# Fitting a minibinder to the surface of ThiS

How can a small protein cover exposed nonpolar side chains while accommodating the charged groups beside them? That is the problem posed by this site on ThiS, a thiamine biosynthesis protein from Hydrogenothermaceae, where strands rich in alanine and valine lie among aromatic and charged residues.

The target sequence: MKLIVNGVEKEFNKEELTITDLIKILEIKSPAIAVAVGYDVIPKDQFNTYKLKEGDKVEIVHFVGGG

The starting minibinder, 94 residues long: SNLEEQYNEVMALLFLSHVMTKENVEKLKKGEKVVAEKDGRKITLQIAGGRLGLVYDDPKMEIDESYSVDPDEDIFKKVKVLLKMLMNILEQLQ

The predicted pose of the binder on its target:
């Protein structure tokens, strides 16, 4: 499956991905994360059930604290 | 909760109307920085290199993020999405 993640085309070795799956694959660990698909901000309580589609434009914004 | 989501959307829309005046939209299209400040909160926007950049400042924190933008996209829709994402992030950090 191919997605456009933060403006970069990425290919994944899965036919079905949820937003949670994507976040896990990208190894994003953050106290605060927001995800949009197209022009729709997806509520966090839907990350586990929202199924991404081929060619979806996914924007991920997350807070990175100082380290 | 549904009430928190409604609040964040309303706050994002209010901030959007304050920042995205006709003049500011034209500035963004030209690659110029747009700055809006209210109640100790400051937002700086700029579109450059196919990216919509947003810097948010308040006394407690600074957030510097960007969103990819296609050349002929509706800038108003993109700023709206980015502001909604910002409000969502700020809510999670409260």
């Amino acid at each position: 499956m191919k997605l456009i993640v933060n403006g970069v085309e990425k290919e994944f070795n899965k036919e079905e991905l949820t937003i949670t799956d994507l976040i896990k694959i990208l190894e994003i660990k953050s106290p605060a994360i927001a995800v949009a698909v197209g022009y729709d901000v997806i509520p966090k309580d839907q990350f586990n059930t929202y199924k991404l589609k081929e060619g979806d434009k996914v924007e991920i914004v997350h807070f990175v604290g100082g380290g | 909760s549904n009430l928190e989501e409604q609040y964040n959307e309303v706050m994002a829309l209010l901030f959007l109307s304050h920042v995205m005046t006709k003049e500011n939209v034209e500035k963004l299209k030209k690659g110029e920085k747009v700055v809006a400040e209210k109640d100790g909160r400051k937002i700086t926007l700029q579109i450059a290199g196919g990216r919509l950049g947003l810097v948010y400042d308040d006394p407690k924190m600074e957030i510097d993020e960007s969103y990819s933008v296609d050349p002929d996209e509706d800038i108003f829709k993109k700023v709206k999405v980015l502001l909604k994402m910002l409000m969502n992030i700020l809510e999670q950090l409260q």

All structures and binding changes here are computed predictions, not observations. Each candidate makes replacements in the template, meaning the best binder so far.

## Strand 4 and the adjoining loop

Is Y to I at position 67 predicted to enhance affinity, leave it alone or reduce it? To enhance it, and this candidate becomes the template. The tyrosine on strand 4 rests against target E59 and hydrogen-bonds to the backbone of target G38. Isoleucine keeps only the E59 contact, and binder S68 loses a backbone hydrogen bond to target K57. These losses do not explain the gain, though a β-branched side chain may suit the strand.

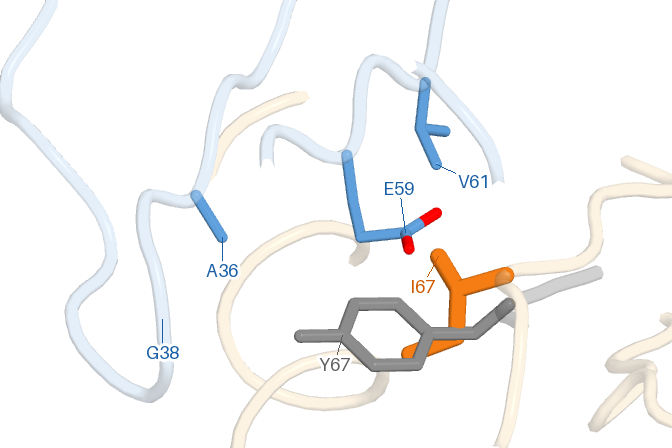
Y to I at position 67, with the old side chain gray, the new one orange, and target A36, G38, E59 and V61 blue. The close-ups each come from a single predicted structure, whose polar contacts are dashed; the text counts only contacts that most of the models share.

Is modelled binding preserved with E to P at position 73? No, it falls sharply. This loop glutamate forms a salt bridge with target K57, whereas proline finds no lasting contact. Both the missing charge and proline's constrained backbone could contribute.

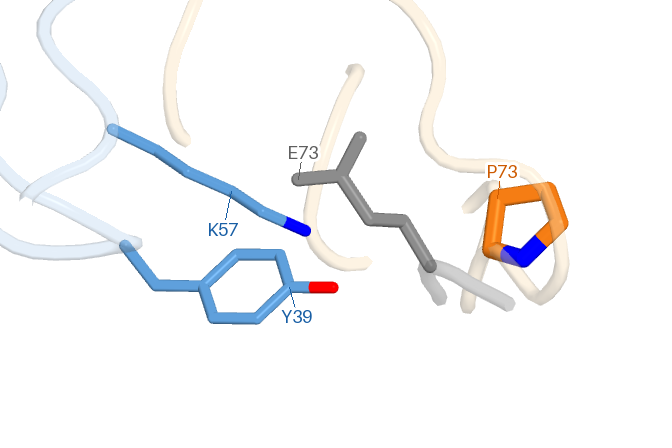
E to P at position 73, near target Y39 and K57.

Can R to A at position 51, E to S at position 73 and L to F at position 93 together be considered beneficial? No, they are predicted to be very detrimental. In the template, R51 hydrogen-bonds to the backbone of target N6, E73 pairs with target K57, and L93 covers target P31, A32 and F63. The candidate cannot be placed reliably on the target, so its contacts are unknown and no single replacement can be blamed.

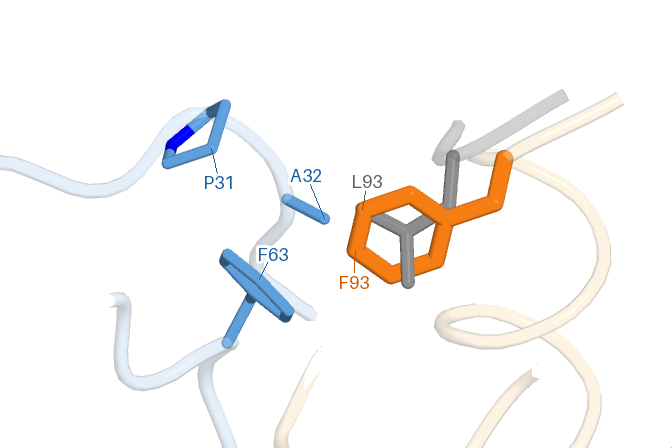
L to F at position 93, with target P31, A32 and F63.

What do I to T at position 67, D to E at position 70 and L to R at position 93 do to predicted affinity? They lower it greatly. Threonine trades packing against target E59 for a hydrogen bond, and position 70 loses its salt bridge to target K57. At the end of helix 3, arginine retains target F63 but gives up P31 and A32. The new hydrogen bond apparently cannot offset these losses.

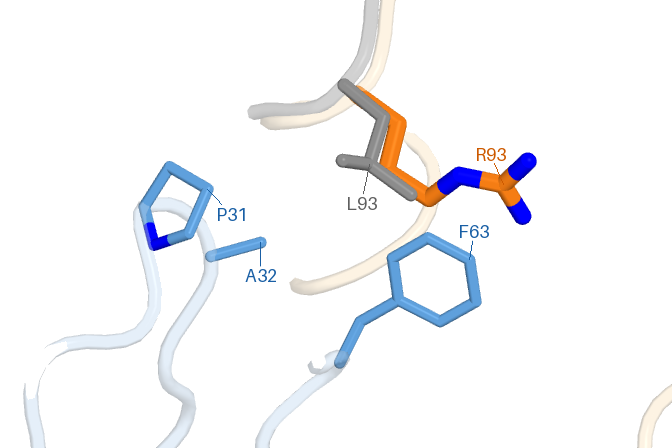
L to R at position 93, with target P31, A32 and F63.

Does predicted binding survive D to E at position 74? No, it is much reduced. The backbone hydrogen bond from this loop residue to target Y39 dwindles to a glancing contact. The binder shifts, and strand 4 loses its packing against target F63, V61 and E59. Since the charge is unchanged, the shorter aspartate may help shape the loop in this template.

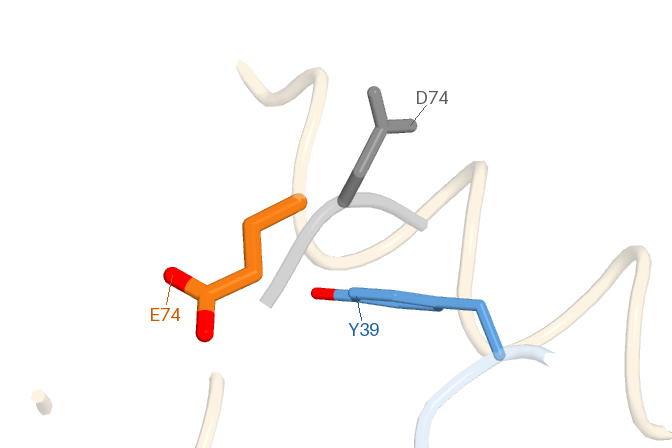
D to E at position 74, beside target Y39.

Is I to N at position 67 expected to help engage the target? No, it is strongly detrimental. Isoleucine lies against target E59, while asparagine only grazes E59 and V61. Binder I63 and E65 lose their packing and D70 its salt bridge, although binder M61 now reaches target F63. Asparagine is polar and a poor strand former, which may unsettle the whole edge.

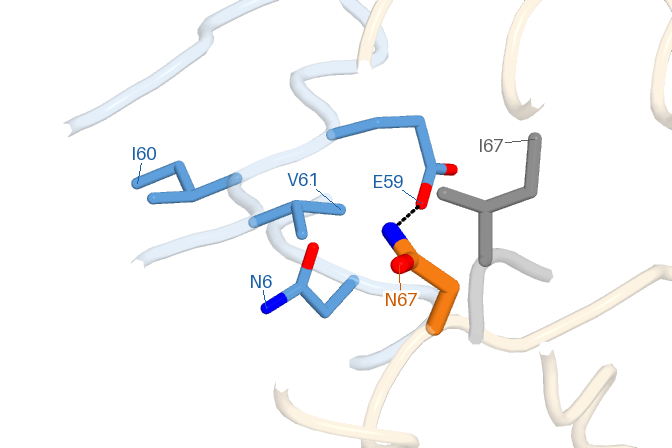
I to N at position 67, with target N6, E59, I60 and V61.

How should L to A at position 54, E to K at position 65 and P to S at position 71 be classed? As roughly neutral for predicted affinity, so the template stays. Positions 54 and 71 have no persistent target contact before or after. Lysine at 65 keeps glutamate's contact with target V61 and adds a hydrogen bond to the backbone of target H62. Packing may matter more here than the sign of the charge.

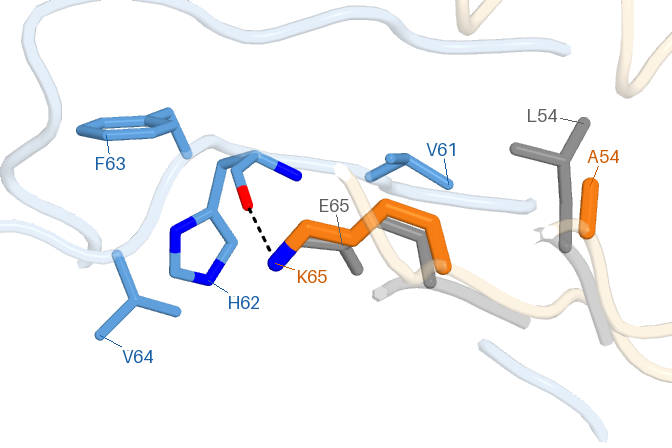
E to K at position 65 and L to A at position 54, with target V61, H62, F63 and V64.

## Helix 3 and its neighbours

Is computed binding maintained with D to A at position 74, K to Q at position 77 and Q to K at position 92? No, it drops steeply. In the template, D74 and K77 both meet target Y39, while Q92 touches target A32 and hydrogen-bonds to target K44 and the I33 backbone. A lysine facing K44 could be repelled, but with three replacements and no trustworthy model of the complex, that remains a guess.

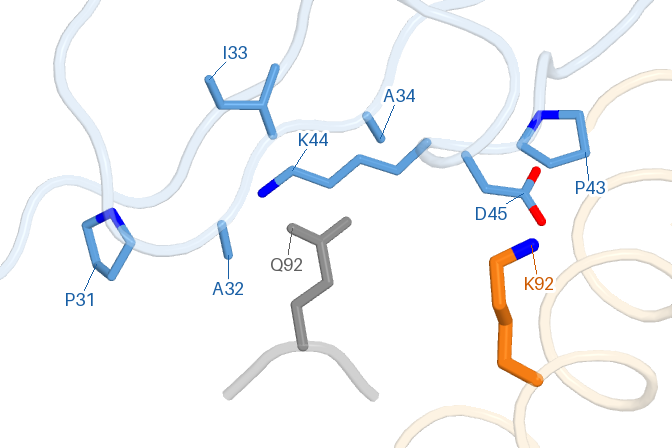
Q to K at position 92, laid onto the template's pose, near target A32, I33 and K44.

Do D to E at position 70 and K to M at position 84 benefit engagement? Yes, predicted binding improves, and both enter the template. Position 70 exchanges its salt bridge with target K57 for a backbone hydrogen bond to target E59, despite bringing two negative charges close. Methionine only brushes target V41, which the lysine packed against. Binder K78 no longer sits near the like-charged target K57, a possible relief, but the contacts leave the gain largely unexplained.

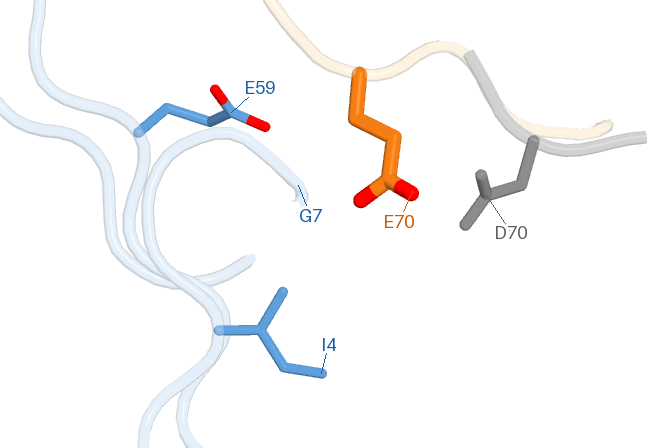
D to E at position 70, with the earlier binder laid onto this candidate's pose, near target I4, G7 and E59.

Is L to A at position 90 enhancing, neutral or detrimental? Detrimental to predicted affinity. Leucine reaches target F63 and the short alanine does not. Binder I63 also loses that ring, suggesting that the two side chains hold it jointly. New contacts with target Y39 and I60 do not compensate.

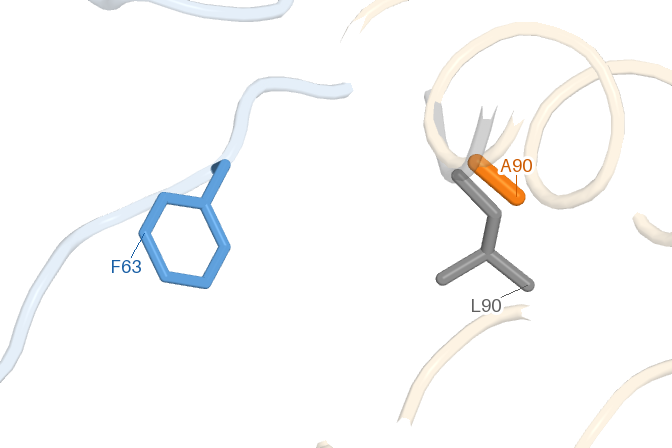
L to A at position 90, beside target F63.

Is binding expected to hold with P to K at position 59, E to I at position 65 and I to L at position 89? It holds and improves, and all three are carried forward. Binder position 59 stays off the interface. Position 65, which in this template meets target F63 and the backbone of V64 and G65, now rests on target V61. Leucine at 89 keeps target A32, A34 and V61 and exchanges H62 and F63 for I33, while binder M84 settles against target V41. A better nonpolar fit is plausible, though no replacement is tested alone.

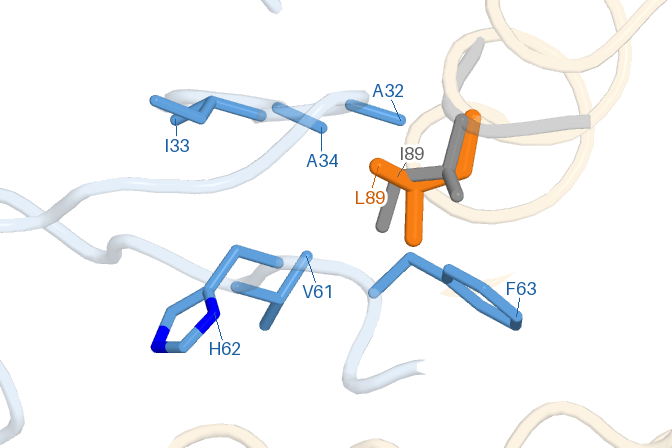
I to L at position 89, among target A32, I33, A34, V61, H62 and F63.

Can L to R at position 89 be regarded as beneficial? No, it weakens modelled binding. Arginine leaves the patch formed by target A32, I33, A34 and V61 and lies against F63 instead. Hydrogen bonds to target N6 and Y39 also disappear, although binder E73 pairs with target K57 again. This nonpolar patch probably accommodates a long, charged side chain poorly.

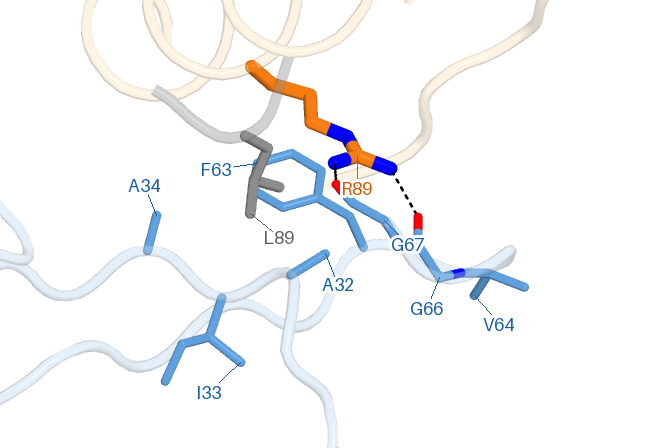
L to R at position 89, with target A32, I33, A34 and F63.

Which way do I to T at position 63, K to R at position 77 and L to Y at position 89 move predicted affinity? Far downward. Threonine loses target F63, while arginine keeps the contact with target Y39. Tyrosine touches target A32 and H62 but lacks leucine's contacts with I33, A34 and V61. Binder M84 also loses target V41, and L93 loses F63. The bulky ring may displace the helix, but the loss at 63 could matter as much.

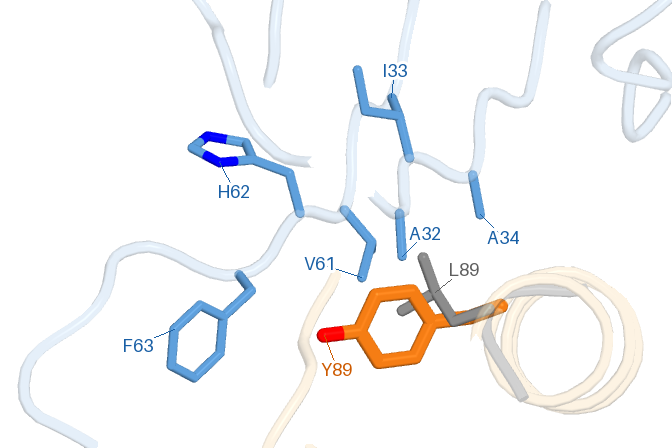
L to Y at position 89, among target A32, I33, A34, V61, H62 and F63.

## Position 68 and the periphery

Is predicted binding preserved with K to R at position 29, S to T at position 68 and D to E at position 74? Yes, essentially, and the template is unchanged. Threonine keeps serine's two hydrogen bonds to target E59, touches G7 and bonds to the backbone of N6 and G7. Positions 29 and 74 make no steady contact either way. D74 has no bond to target Y39 to lose in this template, which may be why a previously damaging replacement is tolerated.

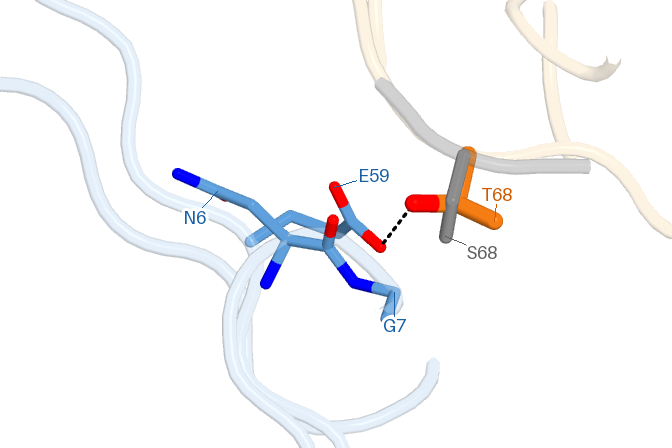
S to T at position 68, with target N6, G7 and E59.

Is there a benefit from L to D at position 13, D to G at position 39 and S to T at position 68? No, the set is inconsequential for computed binding and is not kept. Binder positions 13 and 39 lack stable target contacts before and after. Threonine again adds contacts with target N6 and G7, and binder L93 gains target P31.

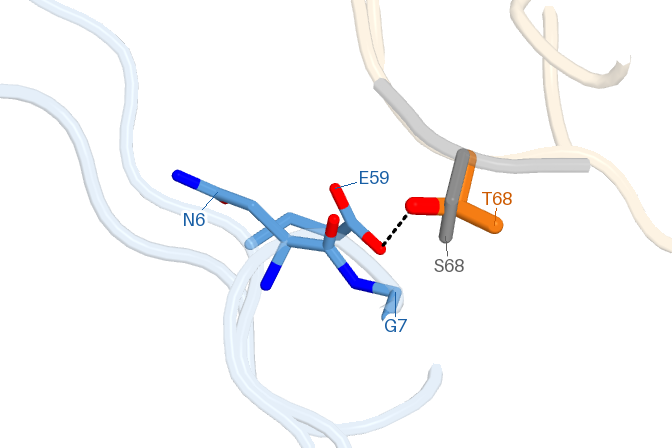
S to T at position 68 in this candidate, beside target N6, G7 and E59.

How does S to T at position 68 rate on its own? About neutral for predicted affinity, so serine stays. The bonds to target E59 persist, threonine touches target G7 and bonds to its backbone, and binder L93 again reaches target P31. An extra hydrogen bond may gain little if it merely replaces one with water.

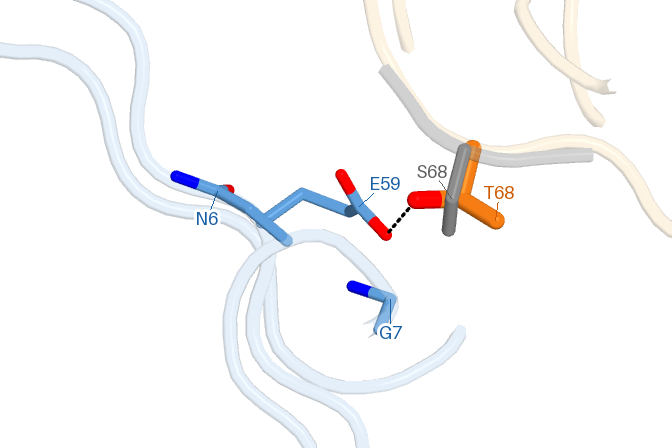
S to T at position 68 alone, with target N6, G7 and E59.

## The whole interface

The best design carries Y to I at position 67, D to E at 70, K to M at 84, P to K at 59, E to I at 65 and I to L at 89. It is predicted to bind far better than the start, with a confidently modelled interface.

Its sequence: SNLEEQYNEVMALLFLSHVMTKENVEKLKKGEKVVAEKDGRKITLQIAGGRLGLVYDDKKMEIDISISVEPDEDIFKKVKVLLMMLMNLLEQLQ

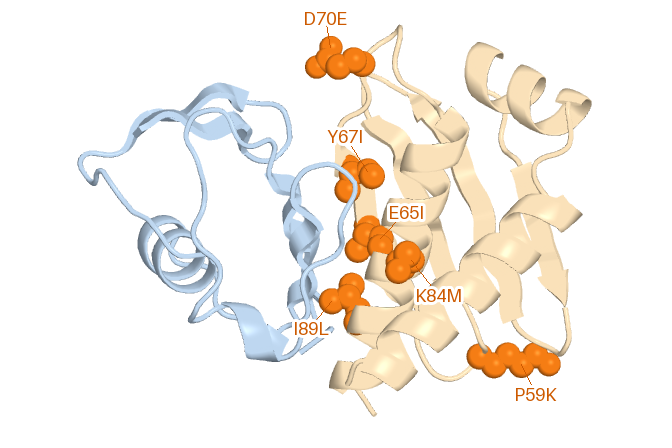
The final complex, with the target pale blue, the binder pale orange and side chains that differ from the start as orange spheres.

What does this target want from a binder? The predictions favor an aliphatic face on helix 3, with M85 and L89 over the target's alanine and valine patch, M84 on target V41, and L93 on target A32 and F63. Leucine is also preferred to alanine at 90. On strand 4, they favor isoleucines at 63, 65 and 67, facing target F63, V61 and E59, although only 67 is tested alone.

Polar groups border this core. Binder Q92 bonds to target I33 and K44, serine or threonine at 68 bonds to target E59, and E73 joins K77, K78 and V81 around target Y39.

The predictions disfavor asparagine at 67, proline at 73 and arginine at 89. Threonine at 63 or 67, tyrosine at 89, lysine at 92 and phenylalanine or arginine at 93 are suspect, but appear only in combinations. Even a conservative replacement at 74 deserves caution when that residue's backbone bonds to the target.